Q: The target is Dinitrogenase iron-molybdenum cofactor.

Target sequence: MKIAISDAGDGFVAQHFGHCPLFTVIEVDKNKLLSKEVIKNPGHQPGFLPRFLHEKGVNKIVAGGMGQRAINIFEEFNIKVVIGVTGSIDDVIEKILQGTLGEGENLCDH

Starting nanobody sequence: EVQLVESGGGLVQPGGSLRLSCAASGFYLRFYNMYWVRQAPGKGLEWVSEIMFPDGSTKYADSVEGRFTISRDNAKNTLYLQMNSLRPEDTAVYYCAKGADTYPGGDGGFDSRGQGTLVTVSS

Computed backbone of the complex, before any changes:
């Protein structure tokens, strides 16, 4: 399973999916971290990022917040959206491995 | 904030042993390639050892292989270098270093290192 985490570039989860400079993409199997790759956000064009992440085999996207149009597009690609996530990238990875990452209130509601 | 703090250096006789520690904060060291490098007086940085993400495989410079052992304690977020059969040429400041995040990264580059701990091996 591949999971993309919106990365603010300072080691923390970005508040907005579409404006983050980086994505941390992890591959996970049975609570084991198989790989971790940091990639640059290729751009902010509407609809491009969900297709781009889909082509990389991403099954889940994690962010502080995401606009409803982006959520709908991710769901059309069968990519699960987890929002309301805060904290360091490494803490989020640990929570994913432990199965304790919870969804919160969308931080980009405005 | 990423921080690396080395300790355990000191003065030791040839043939002696020391164990260096590197306490990491601001990141989980098991998610990164981790390195020990050293700088002898009047020389440049020399790579000493590495422990690789994700499989924990290790490598050593020829000059230290069989004498030094890199390891980590993920619960304490601490990297170690066990140094045995020390020689005068091992005299250096030893640094631990965090590997860069960038993929296809594994190029041996660092994005952070500590302030170092001095090891002096003298008869």

A: All structures and binding outcomes here are predictions drawn from modeled interfaces, with nothing measured.

Q: Numbering each chain sequentially, the first mutation is Y28I in the nanobody's CDR1. What does the tyrosine touch, and what happens?

A: Y28 rests against target D90 and E94, hydrogen-bonds to D91, and bonds to D90 through its backbone. With isoleucine, predicted affinity decreases. The variant has no reliable modeled pose, so loss of the bond to D91 is only a possible cause in this setting. The starting design remains the parent.

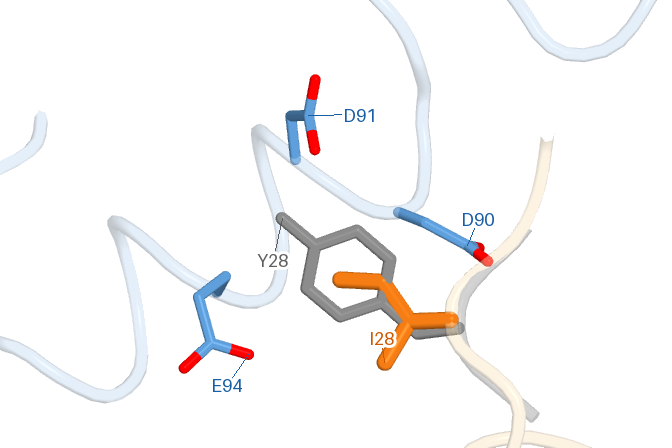
Y28I beside target D90, D91 and E94, with the old side chain gray, the new one orange and target residues blue. Each close-up shows one of several predicted models, with close polar atoms joined by dashes; the text goes by what most predictions agree on, which may be fewer bonds.

Q: What about Y32S, in the same loop?

A: Y32 lies against target K36 and D90 and hydrogen-bonds to D90. Serine is expected to reduce affinity. Its contacts are uncertain, but although it keeps a hydroxyl, it is probably too short to reach where the tyrosine does.

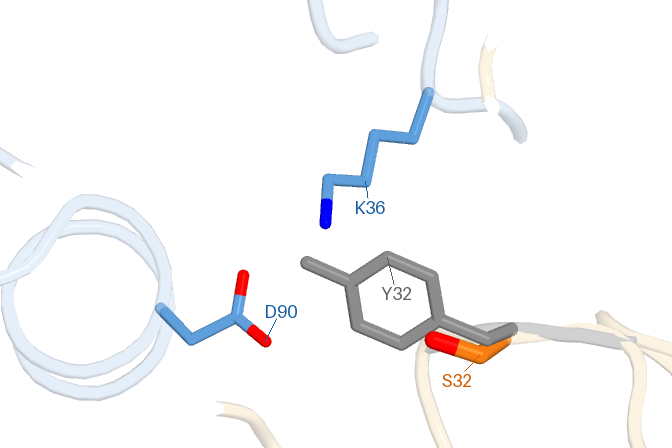
Y32S with target K36 and D90.

Q: How does F53D in CDR2 fare?

A: F53 covers L33, S35 and K36 on a target strand. The result is a predicted loss. No dependable pose emerges, though a small, charged side chain would plausibly be a poor substitute for a broad nonpolar ring.

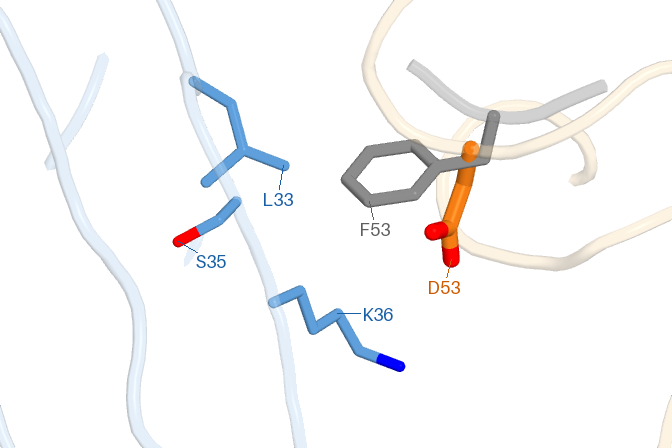
F53D with target L33, S35 and K36.

Q: And P104E in CDR3?

A: P104 has no consistent contact with the target. Glutamate is predicted to strengthen binding, and this variant becomes the parent. E104 forms a salt bridge with target K56, a backbone-to-backbone hydrogen bond with V38, and a backbone hydrogen bond to E37, which it also rests against. These additions apparently outweigh the repulsion from E37's nearby negative charge.

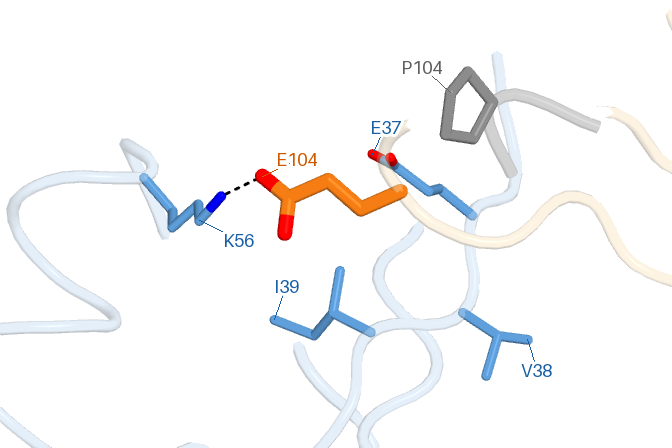
P104E with target E37, V38, I39 and K56, the old binder superimposed on the new pose.

Q: What does Y103R do next door?

A: Y103 leans on target V38. Predicted affinity increases with arginine, so Y103R joins P104E in the parent. R103 still touches V38; elsewhere, binder Y32 gains a hydrogen bond to target K36, and binder E104 loses its backbone bond to target E37. The contacts offer no clear explanation, though a positive charge may suit the surroundings of E37.

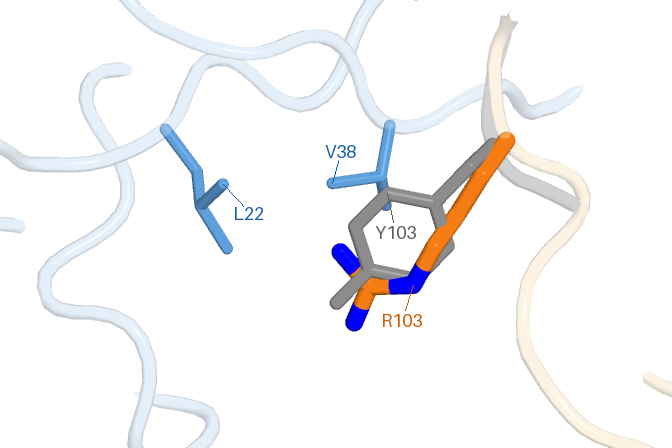
Y103R with target L22 and V38.

Q: What happens with Y28I on this parent?

A: Here Y28 touches target D90, D91 and E94, with its hydrogen bonds to D90 and D91 in place. Predicted affinity is essentially unchanged, and the parent stays. I28 keeps the backbone bond to D90 and the packing against D90 and E94, but gives up D91, while binder Y32 loses its bond to target K36. Perhaps the altered CDR3 makes the interface less dependent on this tyrosine.

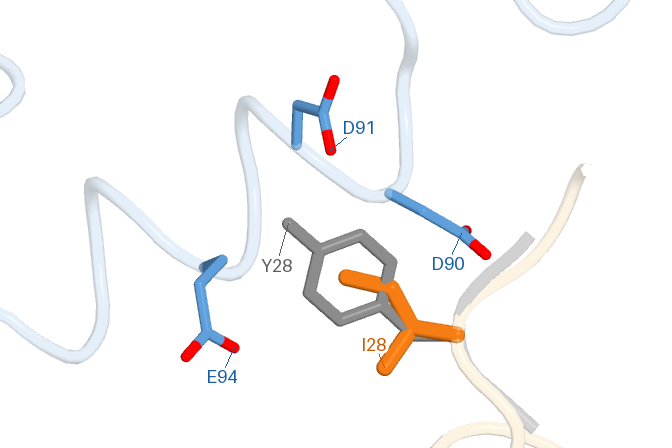
Y28I with target D90, D91 and E94.

Q: How about F31Y in CDR1?

A: F31 nestles among target L33, I93 and L97 and also touches D90. Tyrosine brings a large predicted loss, with no trustworthy pose. The only chemical difference is a hydroxyl, which may crowd this mostly hydrophobic patch or be buried without a hydrogen-bond partner.

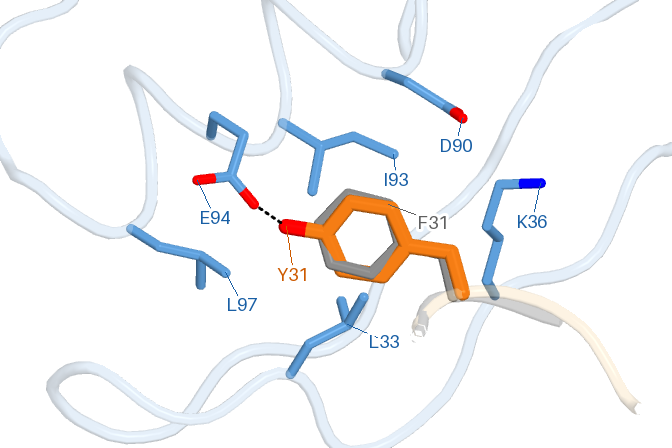
F31Y with target L33, K36, D90, I93, E94 and L97.

Q: What comes of F53V+P54L?

A: Binder F53 sits on target L33, S35 and K36, and binder P54 on target L34. The pair is expected to reduce affinity sharply, and the new contacts cannot be assigned. Valine offers less surface than the ring, and leucine removes proline's restraint on the loop. Either or both could be responsible.

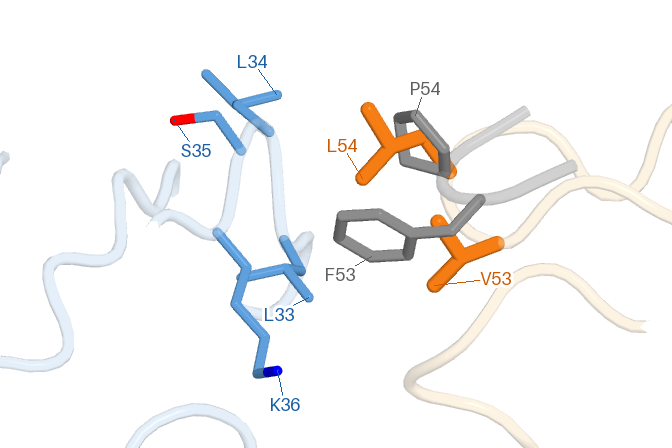
F53V+P54L with target L33, L34, S35 and K36.

Q: And F53M alone?

A: This replaces the same ring over target L33, S35 and K36. Predicted affinity decreases greatly. There is no reliable pose to inspect, but since methionine is also sizable and nonpolar, the flat, rigid shape of phenylalanine probably matters beyond its hydrophobicity.

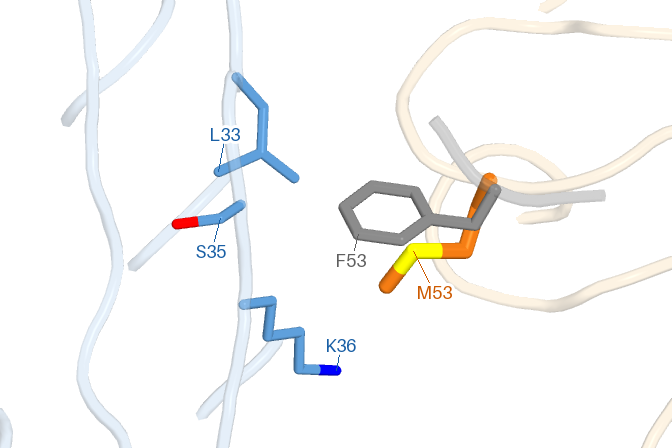
F53M with target L33, S35 and K36.

Q: Back in CDR3, what is the effect of E104S?

A: In this parent's model, E104 only grazes target E37, V38, I39 and K56. Serine is predicted to weaken binding. It makes no lasting contact, and binder R103 loses its hold on target V38. Glutamate may help position the loop, perhaps through attraction to K56, even when its direct contacts are faint.

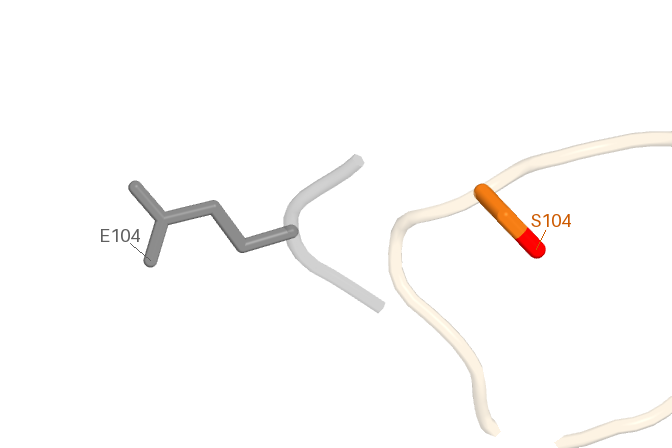
E104S with the old binder superimposed on the new pose and no target residue near enough to draw.

Q: What about D101I?

A: D101 forms a salt bridge with target K36 and touches V38. The predicted loss is large. I101 still meets V38, but the salt bridge is gone, as is binder R103's contact with V38. The charge pair likely anchors this stretch of CDR3 in a way that nonpolar contact cannot replace.

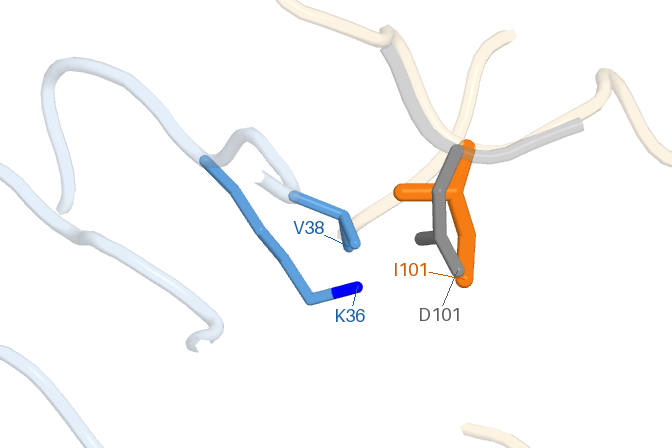
D101I with target K36 and V38.

Q: How does F53G+D101L turn out?

A: F53 lies across target L33, S35 and K36, while binder D101 pairs with target K36 and touches V38. Together the mutations are predicted to weaken binding severely, and no convincing pose results. Removing both the ring and the charge is a plausible cause, but their shares cannot be separated.

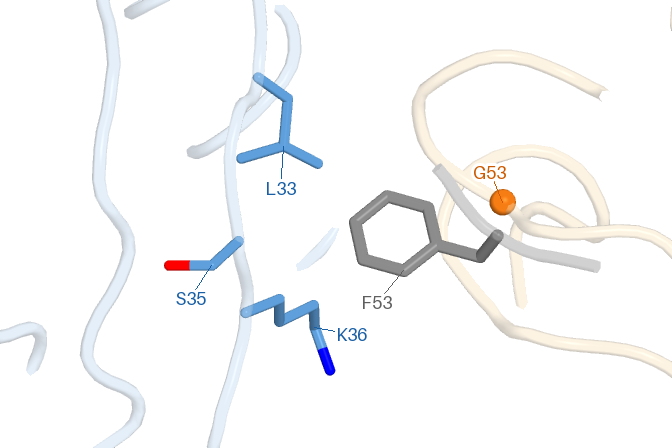
F53G with target L33, S35 and K36.

Q: What does Y28H do?

A: Y28 contacts target D90, D91 and E94, bonding to D91 and, through its backbone, to D90. Predicted affinity stays about level, so the parent keeps tyrosine. H28 preserves those contacts and adds a hydrogen bond to target E94, which binder F31 now touches too. A polar ring seems an adequate stand-in, though the extra contacts bring no evident benefit.

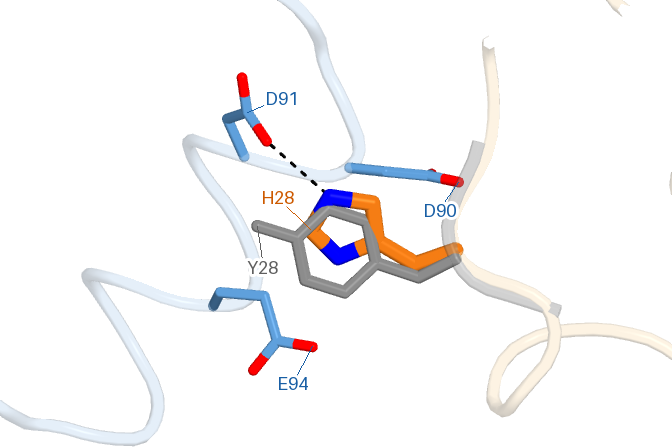
Y28H with target D90, D91 and E94.

Q: And Y28N?

A: The starting point is the same tyrosine against target D90, D91 and E94. Asparagine is expected to reduce affinity greatly, and its placement is unresolved. Since this parent tolerates isoleucine and histidine, the position may need packing surface that a small polar amide lacks.

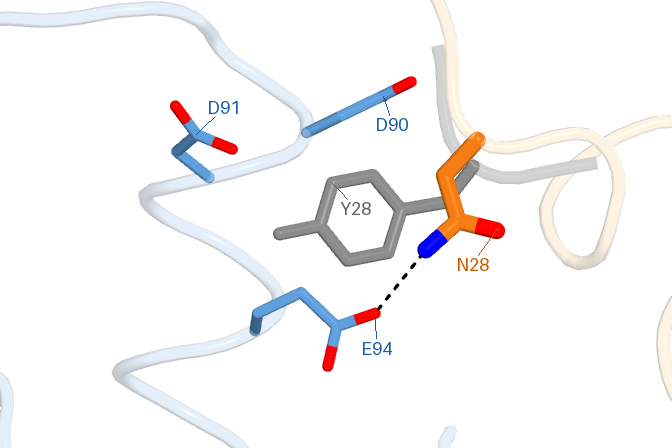
Y28N with target D90, D91 and E94.

Q: What follows from R103E?

A: R103 rests on target V38. With the charge reversed, predicted affinity decreases. E103 merely brushes target E37 and V38. Repulsion from E37 is a reasonable inference, consistent with arginine being favored over both tyrosine and glutamate here.

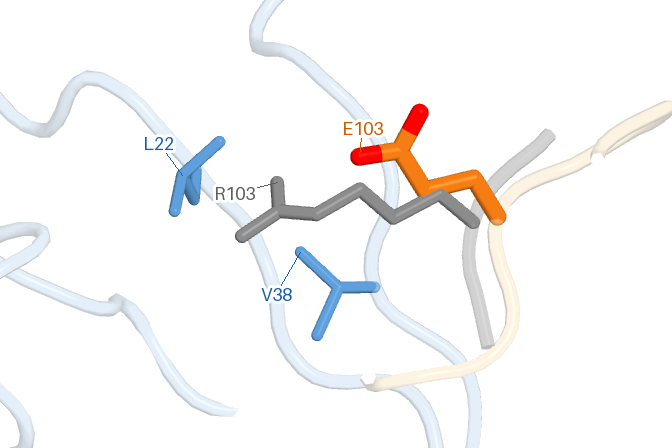
R103E with target L22 and V38.

Q: How about F27Y+Y32F in CDR1?

A: Binder F27 hardly reaches target D90, whereas binder Y32 lies against D90 and hydrogen-bonds to both it and target K36. This variant shows a large predicted loss and has no dependable pose. Removing the Y32 hydroxyl could explain that, but the hydroxyl added at position 27 may also contribute.

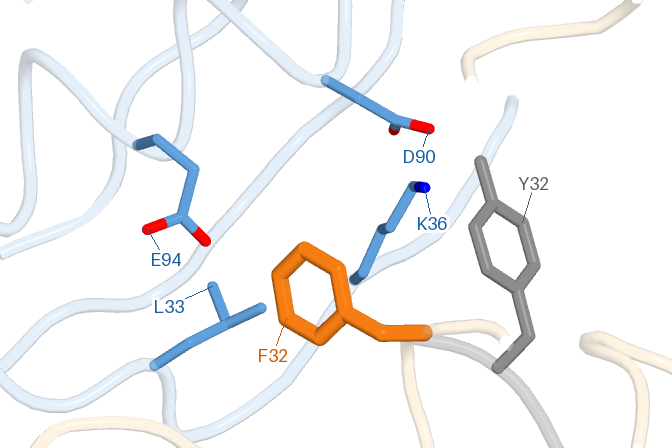
Y32F with target L33, K36, D90 and E94.

Q: What is the result of T102K?

A: T102 shares a backbone-to-backbone hydrogen bond with target V38. Lysine is expected to enhance affinity, and the parent now carries T102K+Y103R+P104E. K102 keeps the same bond and adds no contact, so the contacts do not explain the result. Longer-range attraction to target E37 is one possibility.

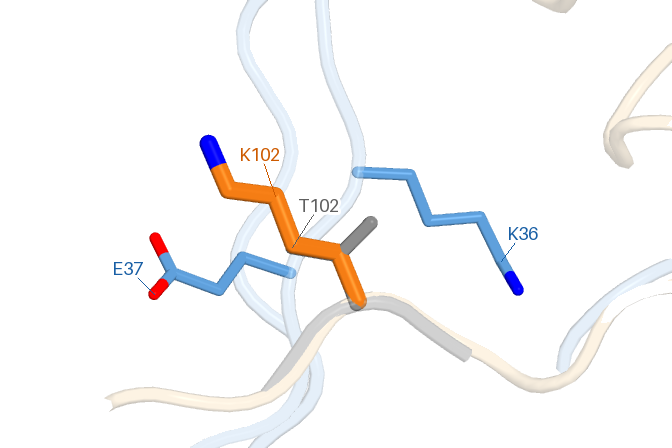
T102K with target K36 and E37.

Q: And K102Q at that position?

A: K102 holds target V38 backbone to backbone. Glutamine gives a predicted loss, so lysine stays. The backbone bond survives in Q102, again leaving the contacts uninformative. With lysine favored over both a short and a long neutral side chain, its charge is the likely advantage.

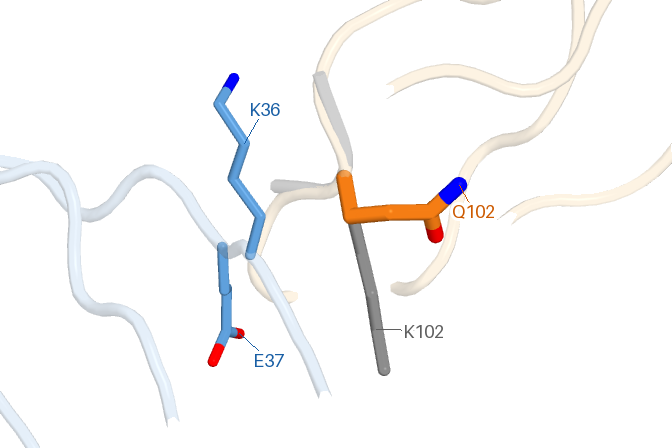
K102Q with target K36 and E37.

Q: What happens with Y28I+D107P?

A: Y28 touches target D90 and E94, with a hydrogen bond to D91 and a backbone bond to D90. Binder D107, in CDR3, has no persistent target contact. The pair yields a predicted gain and becomes the parent. I28 retains only the packing and backbone bond with D90, P107 makes no regular contact, and binder E104 gains a backbone-to-backbone bond with target V38. Proline may steady CDR3, but neither mutation appears alone on this parent, so neither can take the credit.

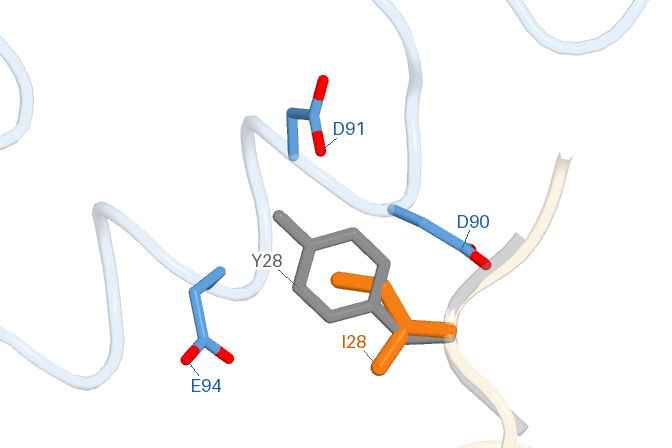
Y28I with target D90, D91 and E94.

Q: Which design is best overall?

A: It is Y28I+T102K+Y103R+P104E+D107P. Its predicted affinity is far higher than that of the starting nanobody, and its interface is modeled with moderate confidence.

Final sequence: EVQLVESGGGLVQPGGSLRLSCAASGFILRFYNMYWVRQAPGKGLEWVSEIMFPDGSTKYADSVEGRFTISRDNAKNTLYLQMNSLRPEDTAVYYCAKGADKREGGPGGFDSRGQGTLVTVSS

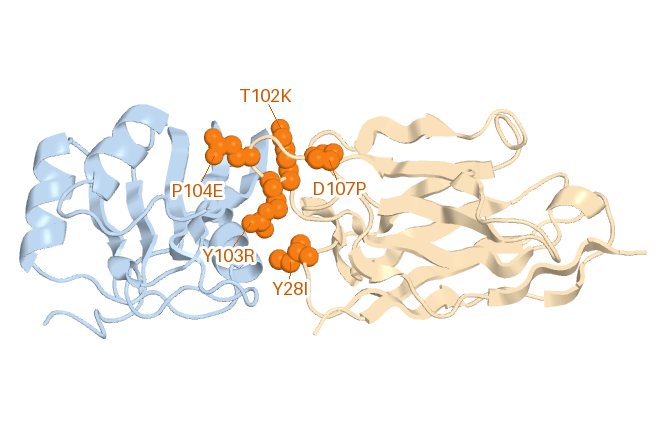
The whole final complex, with the target pale blue, the binder pale orange and side chains that differ from the start as orange spheres.

Q: What does this target want from a binder?

A: The predictions favor keeping the aromatic core of CDR1 and CDR2. That means phenylalanine at binder position 31 against target L33, I93 and L97, phenylalanine at 53 over target L33, S35 and K36, and tyrosine at 32 bonding to target D90. Binder R30 pairs with target E94 and binder P54 touches target L34, though no variant isolates either. Binder position 28 bonds to target D90 through its backbone and accepts tyrosine, histidine or, depending on the parent, isoleucine.

In CDR3, they favor backbone pairing with target V38 and specifically placed charges: aspartate at 101 for target K36, lysine at 102 and arginine at 103 near target E37 and V38, and glutamate at 104 for target K56. Proline at 107 is supported only together with Y28I.

They argue against adding a hydroxyl at binder position 31, replacing the ring at 53, or putting serine at 32 or asparagine at 28. They also disfavor removing the charge at 101, 102 or 104, or reversing it at 103.